A binder at this site on Rpo5, a subunit of archaeal RNA polymerase, faces a mixed chemical problem. Helices, loops and strands meet here, setting aliphatic and aromatic side chains beside polar groups that must trade water for new partners if they are buried. All structures and binding effects described here are model predictions, not experimental findings.

The target sequence is: MAEEAKKVDVLKHFLVPQHQILTKEEAQKLLETYNISPLQLPVILATDPVVKTIGAKPGDIIKITRKGKLGQTFYYRRVV

The starting binder is a nanobody, numbered sequentially along its chain: EVQLVESGGGLVQAGGSLRLSCVASGIALAFYDLAWYRQPPGNERDWVATIRPGGIDYADSVKGRFTVSRDNAKNTLYLQMNSLEPEDTATYYCWDEDTKIWGQGTLVTVSS

The two are predicted to dock like this:
């Protein structure tokens, strides 16, 4: 299988948790569910290699899926 | 502005129980990695417990006696302390690992 230098290949590496950009609707639902503003979320830099690879921009909310013993857990970060 | 405010400390007899609270503002606790630390008089701060989305870890010295929980609606982190010993005497701090912010601390004194 030919190795590619595409940004997408970084995301498929087994050591990197899955990162997804939330749609506007998904982000609004998250914020409403917890009754918070985006400013209350922890941040991730726009310069982060994974953020660059998925094309996320400042203001986006990223959902990070990590595997644990009891199943998947989700982390959320606002790009800055 | 991120702020963490601990409360619930006081004087308690050995074998007793106490619940500490850490109320946060400026952050939504549900999304952060948080920890309890304690500083015995005249000593360095010691790690007590950490709560993350993936689970909770405790220092060996408090396992089975202390329980960490979080109430998202109140944006509050709790430390339930049972079977207290004089060695648990310390100022207890909550800590946000992401922002590196400490609370002001709440003093717990356990008398024999």
């Amino acid at each position: 299988m030919a190795e590619e230098a595409k940004k997408v290949d970084v995301l498929k590496h087994f050591l990197v948790p899955q990162h997804q950009i939330l749609t506007k609707e998904e982000a609004q639902k998250l914020l409403e569910t917890y009754n918070i503003s985006p400013l209350q979320l922890p941040v991730i830099l726009a310069t982060d290699p994974v953020v660059k690879t998925i094309g996320a921009k400042p203001g986006d909310i990223i959902k990070i899926t990590r595997k644990g013993k009891l199943g998947q857990t989700f982390y959320y970060r606002r790009v800055v | 502005e991120v702020q963490l405010v601990e409360s619930g400390g006081g004087l308690v007899q050995a074998g007793g129980s106490l619940r500490l609270s850490c109320v946060a503002s400026g952050i939504a606790l549900a999304f952060y990695d948080l920890a309890w630390y304690r500083q015995p008089p005249g000593n360095e701060r010691d790690w007590v417990a950490t709560i993350r989305p993936g689970g909770i870890d405790y220092a060996d010295s408090v396992k089975g006696r202390f329980t960490v929980s979080r109430d998202n609606a109140k944006n509050t982190l709790y430390l339930q302390m049972n079977s207290l010993e004089p060695e648990d005497t310390a100022t207890y701090y909550c800590w946000d690992e992401d922002t590196k912010i400490w609370g002001q601390g709440t003093l717990v004194t356990v008398s024999s």

The nanobody's CDR1 loop lies against the target's Leu30, Tyr34, Ile36, Gln40, Leu41, Pro42 and Tyr76. CDR2 meets the target's Tyr75, and Asp98 in CDR3 forms a salt bridge with the target's Arg77. Each mutant is a set of binder replacements made on the running best, initially this starting design.

## Mutant 1: p.Gly26Ile

Gly26, in CDR1, only grazes the target's Leu39 and Gln40. Once p.Gly26Ile is made, the predicted interaction with the target is strengthened. The backbone of Ile26 now hydrogen-bonds to Gln40, perhaps because a branched residue restricts a main chain that glycine leaves flexible. The replacement is carried forward.

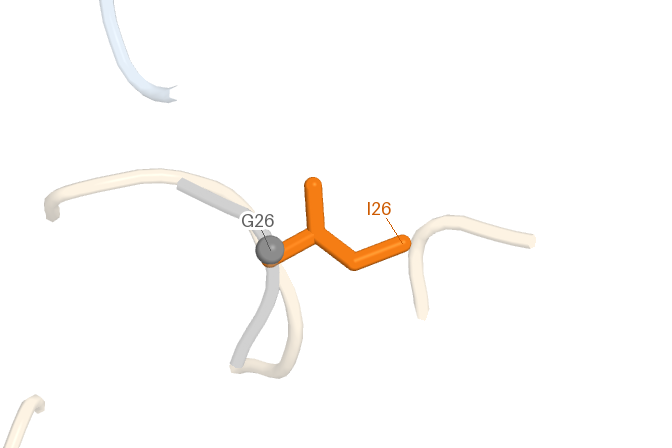
The site of p.Gly26Ile, with no target residue near enough to draw; close-ups show the old side chain in gray, the new in orange and target residues in blue. Each close-up shows one of several predicted models, with close polar atoms joined by dashes; a bond that most other predictions lack is treated as absent in the text.

## Mutant 2: p.Phe31Tyr + p.Asp33Asn

In CDR1, Phe31 nestles among the target's Leu30, Tyr34, Ile36, Leu41, Pro42 and Tyr76, while Asp33 brushes its Tyr75. Relative to the running best, the pair is likely to be severely detrimental to binding. No reliable pose emerges. A hydroxyl added in nonpolar surroundings and a lost charge are both possible causes, which this mutant cannot separate.

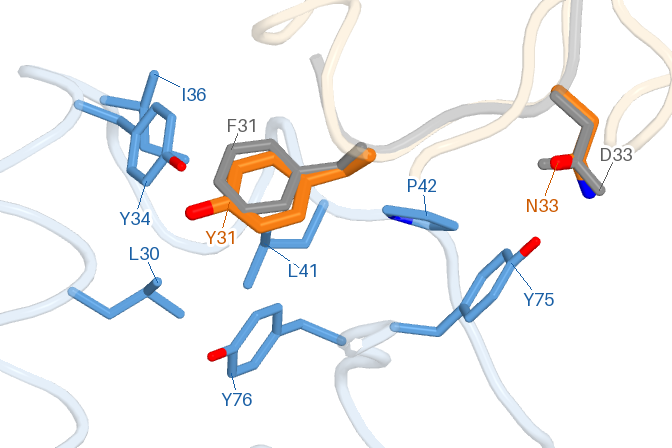
The p.Phe31Tyr + p.Asp33Asn variant laid onto the earlier pose, with target residues including Tyr34, Leu41, Tyr75 and Tyr76.

## Mutant 3: p.Arg52Leu

Arg52, in CDR2, makes glancing contact with the target's Tyr75. By the model's reckoning, the p.Arg52Leu variant is a weaker binder than the running best. Leucine touches Tyr75 just as lightly, so the contacts do not explain the loss.

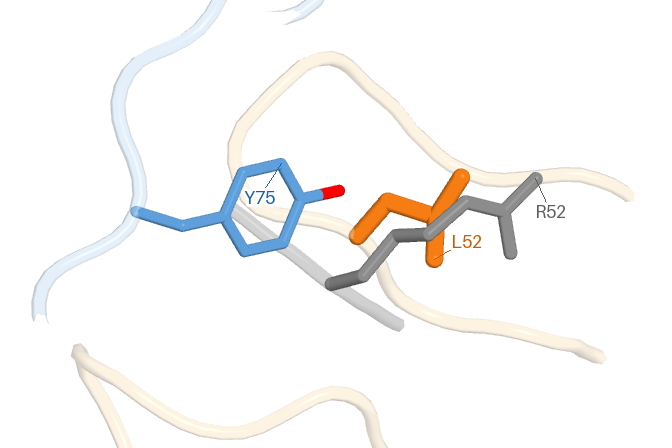
The p.Arg52Leu replacement beside the target's Tyr75.

## Mutant 4: p.Tyr32Leu

Tyr32, in CDR1, lies against the target's Gln40, Leu41 and Pro42 and hydrogen-bonds to the backbone of Gln40 and Leu41. Judged against the running best, p.Tyr32Leu confers greatly diminished predicted binding. The complex cannot be placed with confidence. Leucine has neither a flat ring nor a polar tip, and probably cannot satisfy this stretch of target backbone.

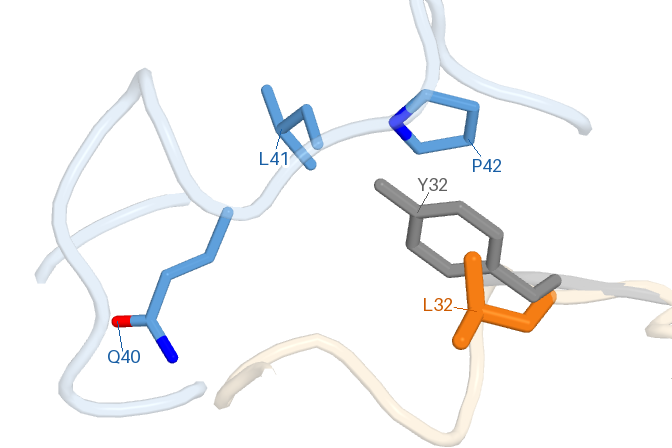
The p.Tyr32Leu variant laid onto the earlier pose, with the target's Gln40, Leu41 and Pro42.

## Mutant 5: p.Asp33Asn

Asp33, at the fringe of the target's Tyr75, is now replaced alone. Grafting p.Asp33Asn onto the running best loosens its modelled grip on the target. Asparagine keeps the same faint contact and nearly the same shape, so the missing negative charge may matter. The loss is smaller than in mutant 2, which suggests that Tyr31 contributed there.

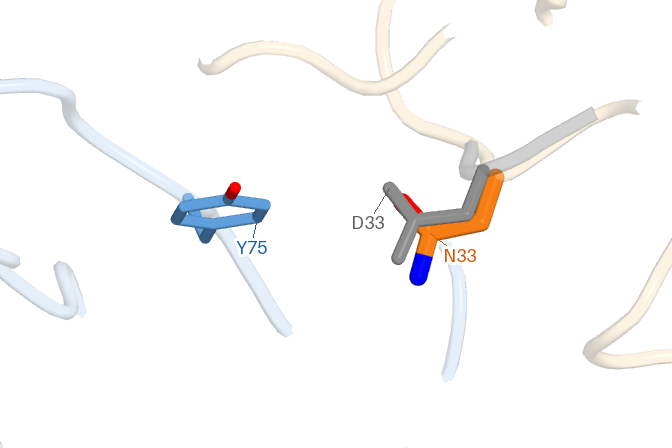
The p.Asp33Asn replacement beside the target's Tyr75.

## Mutant 6: p.Tyr32Ile

This replacement puts a β-branched side chain where Tyr32 meets the target's Gln40, Leu41 and Pro42. With p.Tyr32Ile in this binder, predicted binding goes down sharply. As with leucine, no dependable pose is found, suggesting that aliphatic bulk is a poor substitute for a hydrogen-bonding ring.

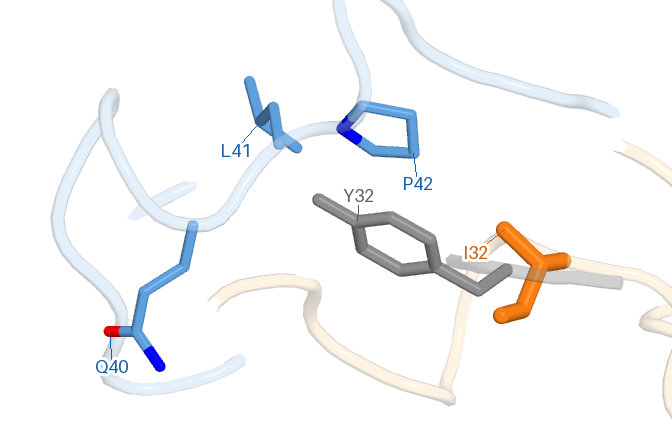
The p.Tyr32Ile replacement with the target's Gln40, Leu41 and Pro42.

## Mutant 7: p.Ala30Pro + p.Asp33Glu

Ala30, in CDR1, rests on the target's helical Tyr34, and Asp33 skims its Tyr75. Once these replacements are made, the computed interaction is strengthened. Pro30 still rests on Tyr34, while Glu33 has no persistent target contact. Proline may stiffen the loop, and glutamate keeps the charge that asparagine removed, but neither can be credited individually. Both join Ile26 in the running best.

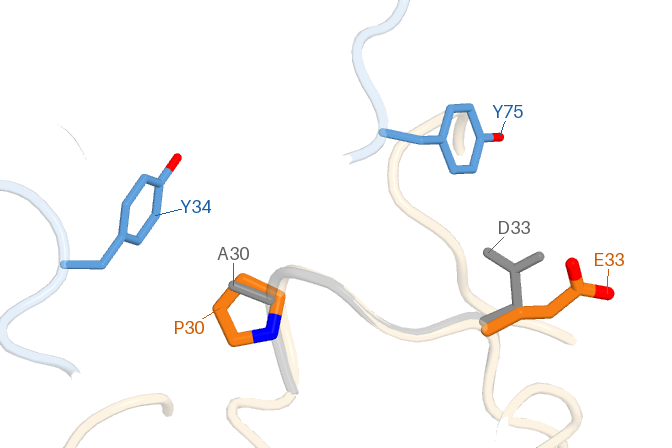
The p.Ala30Pro + p.Asp33Glu replacements with the target's Tyr34 and Tyr75.

## Mutant 8: p.Pro53Ser

Pro53, in CDR2, sits against Tyr75 on a target strand. Relative to the running best, p.Pro53Ser is likely to be highly detrimental to binding. Serine keeps contact with Tyr75 and even adds a hydrogen bond to the backbone of the target's Phe74. That bond apparently cannot repay the loss of proline's rigidity and of its nonpolar ring, which suits an aromatic partner.

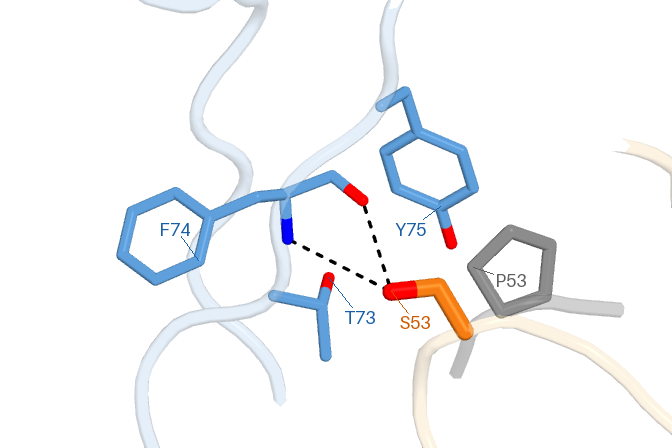
The p.Pro53Ser replacement with the target's Thr73, Phe74 and Tyr75.

## Mutant 9: p.Tyr32Trp

A larger aromatic side chain replaces Tyr32, which hydrogen-bonds to the target backbone at Gln40 and Leu41. By the model's reckoning, the p.Tyr32Trp variant is a much weaker binder than the running best. Tryptophan still covers Gln40, Leu41 and Pro42 and bonds to the Gln40 backbone, but the bond to Leu41 is gone. Its ring nitrogen can only donate, whereas a hydroxyl can also accept, which may explain the poorer match.

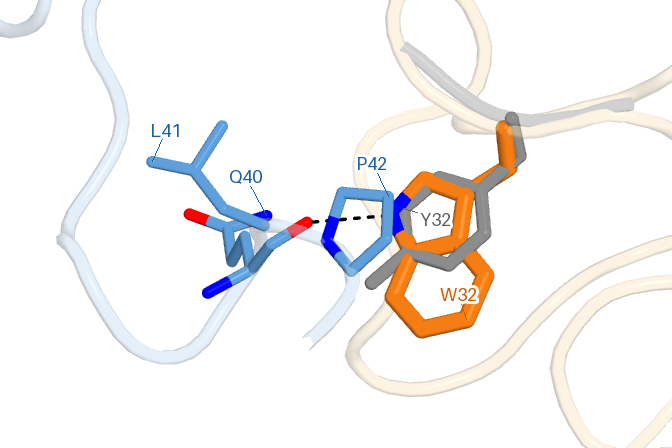
The p.Tyr32Trp replacement with the target's Gln40, Leu41 and Pro42.

## Mutant 10: p.Tyr32Phe

This replacement removes only the hydroxyl from Tyr32, whose ring lies along the target's Gln40, Leu41 and Pro42. Judged against the running best, p.Tyr32Phe confers much poorer predicted binding. Phenylalanine retains contact with Leu41 and Pro42, but the hydrogen bonds and the Gln40 contact vanish, and the binder shifts position. The hydroxyl therefore appears to hold the loop in register.

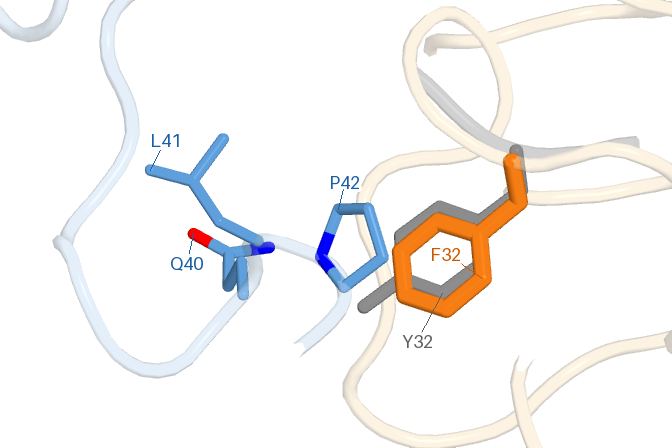
The p.Tyr32Phe replacement with the target's Gln40, Leu41 and Pro42.

## Mutant 11: p.Ile27His

Ile27, in CDR1, scarcely reaches the target's Gln40. Grafting p.Ile27His onto the running best is predicted to loosen its grip considerably. Histidine's contact is equally marginal, so the interface offers no explanation. Isoleucine may instead support the loop from within the nanobody.

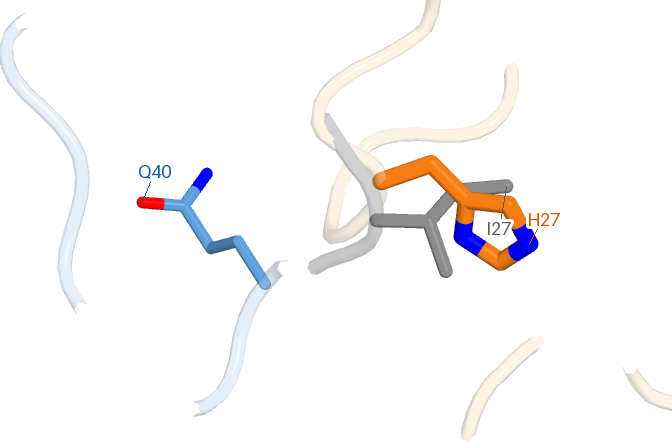
The p.Ile27His replacement beside the target's Gln40.

## Mutant 12: p.Ala28Val

Ala28, in CDR1, fits against the target's Ile36 and shares a backbone-to-backbone hydrogen bond with its Gln40. When p.Ala28Val is introduced, expected binding falls steeply. The model settles on no convincing pose. Where the main chains approach so closely, there is probably no room for valine's extra methyl groups.

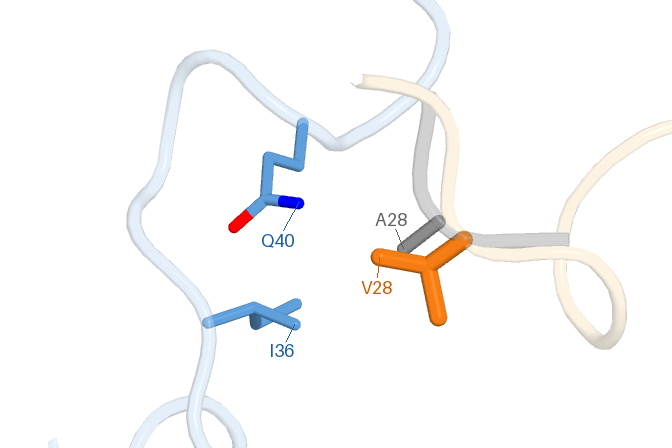
The p.Ala28Val replacement with the target's Ile36 and Gln40.

## Mutant 13: p.Ala28Pro + p.Tyr32His

Ala28 and Tyr32 both hydrogen-bond to the target's backbone at Gln40, with Ala28 also touching Ile36 and Tyr32 engaging Leu41 and Pro42. Once both are replaced, the predicted interaction is severely undermined. No trustworthy pose remains. Proline lacks a backbone NH and histidine has a shorter reach than tyrosine, so either or both could be responsible.

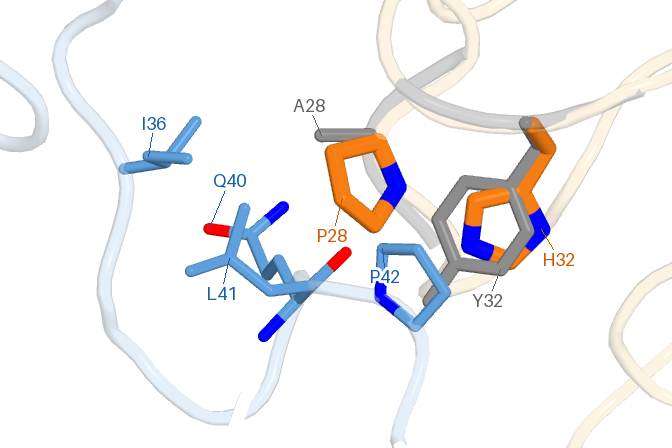
The p.Ala28Pro + p.Tyr32His variant laid onto the earlier pose, with the target's Ile36, Gln40, Leu41 and Pro42.

## Mutant 14: p.Thr99Asn

Thr99, in CDR3, has no lasting contact with the target. Relative to the running best, p.Thr99Asn is likely to be beneficial for binding. Asn99 has no lasting contact either, leaving the gain unexplained, although it might influence the turn that presents the binder's Asp98 to the target's Arg77. The replacement is carried forward.

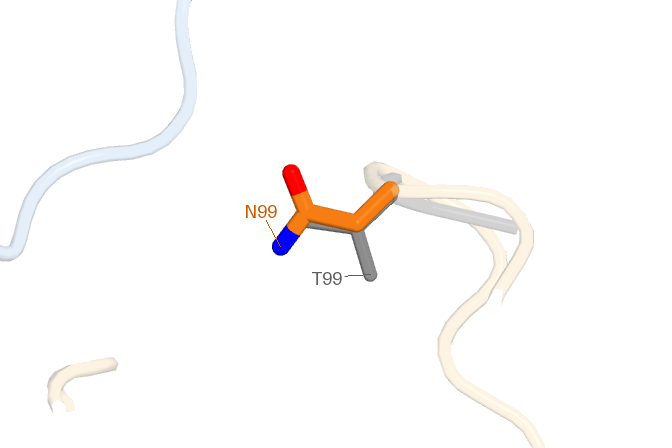
The site of p.Thr99Asn, with no target residue near enough to draw.

## Mutant 15: p.Phe31Tyr

Phe31, enclosed by the target's Leu30, Tyr34, Ile36, Leu41, Pro42 and Tyr76, now gains a hydroxyl with no accompanying replacement. By the model's reckoning, the p.Phe31Tyr variant is a far weaker binder than the running best. Its pose is unresolved, as in mutant 2. The pocket probably offers neither space nor a polar partner for the hydroxyl.

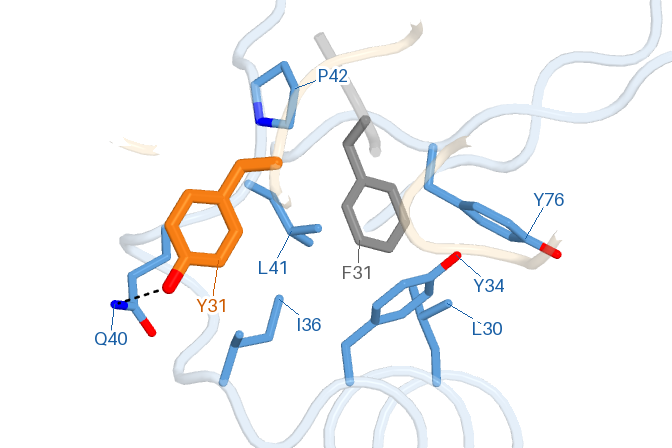
The p.Phe31Tyr replacement with the target's Leu30, Tyr34, Ile36, Gln40, Leu41, Pro42 and Tyr76.

## Mutant 16: p.Phe31Trp

Here an indole replaces the phenyl ring of Phe31 in the same target pocket, between Leu30, Ile36, Leu41 and their neighbours. Judged against the running best, p.Phe31Trp confers greatly diminished predicted binding. Again the placement is uncertain. Taken with tyrosine, this suggests a pocket that rejects added bulk or polarity.

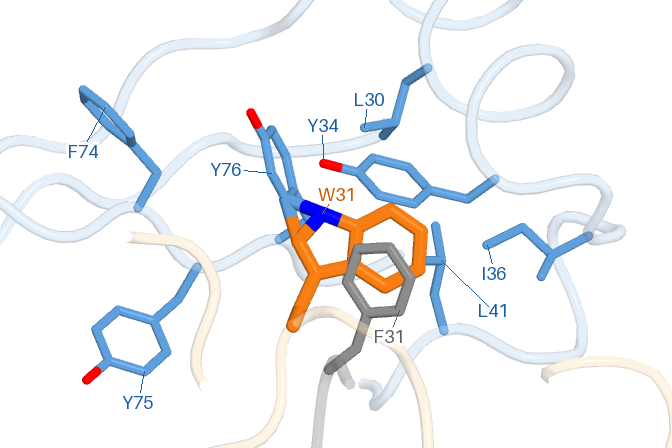
The p.Phe31Trp replacement with the target's Leu30, Tyr34, Ile36, Leu41, Phe74, Tyr75 and Tyr76.

## What the target asks of a binder

The best design overall is mutant 14, which carries p.Gly26Ile + p.Ala30Pro + p.Asp33Glu + p.Thr99Asn. It has a confidently modelled interface and is predicted to bind far better than the starting nanobody.

Its sequence is: EVQLVESGGGLVQAGGSLRLSCVASIIALPFYELAWYRQPPGNERDWVATIRPGGIDYADSVKGRFTVSRDNAKNTLYLQMNSLEPEDTATYYCWDEDNKIWGQGTLVTVSS

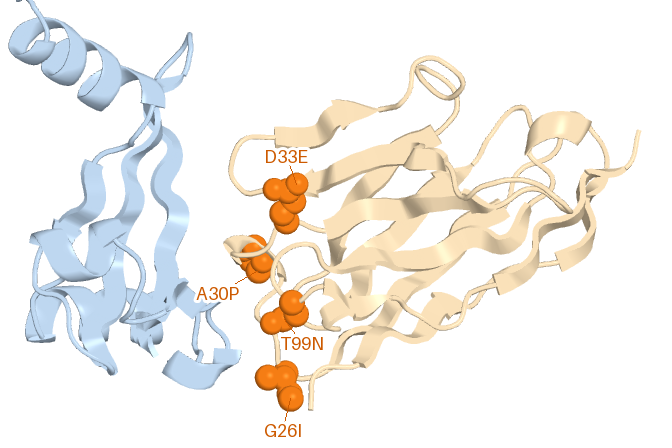
The final complex, with the target pale blue, the binder pale orange and side chains that differ from the start as orange spheres.

The predictions favor a CDR1 built on Phe31, Tyr32 and Ala28. Phenylalanine at position 31 fills the target's hydrophobic pocket. Tyrosine at 32 combines a ring against the target's Pro42 with a hydroxyl that meets the backbone of Gln40 and Leu41. A small residue at 28 fits beside the target's Ile36 and lets the main chain bond to Gln40, as the main chain of Ile26 also does. Beyond CDR1, the binder's Pro53 rests on Tyr75, and its Asp98 lies against Pro42 and pairs with Arg77, although that salt bridge is never tested by replacement.

The modelled gains come from the periphery: isoleucine at 26, proline at 30 together with glutamate at 33, and asparagine at 99. Even there, the predictions favor keeping Ile27, Arg52 and an acidic residue at 33, despite how little they touch the target. Above all, they argue against enlarging position 28 or 31, replacing the tyrosine at 32, or trading the proline at 53 for an extra hydrogen bond.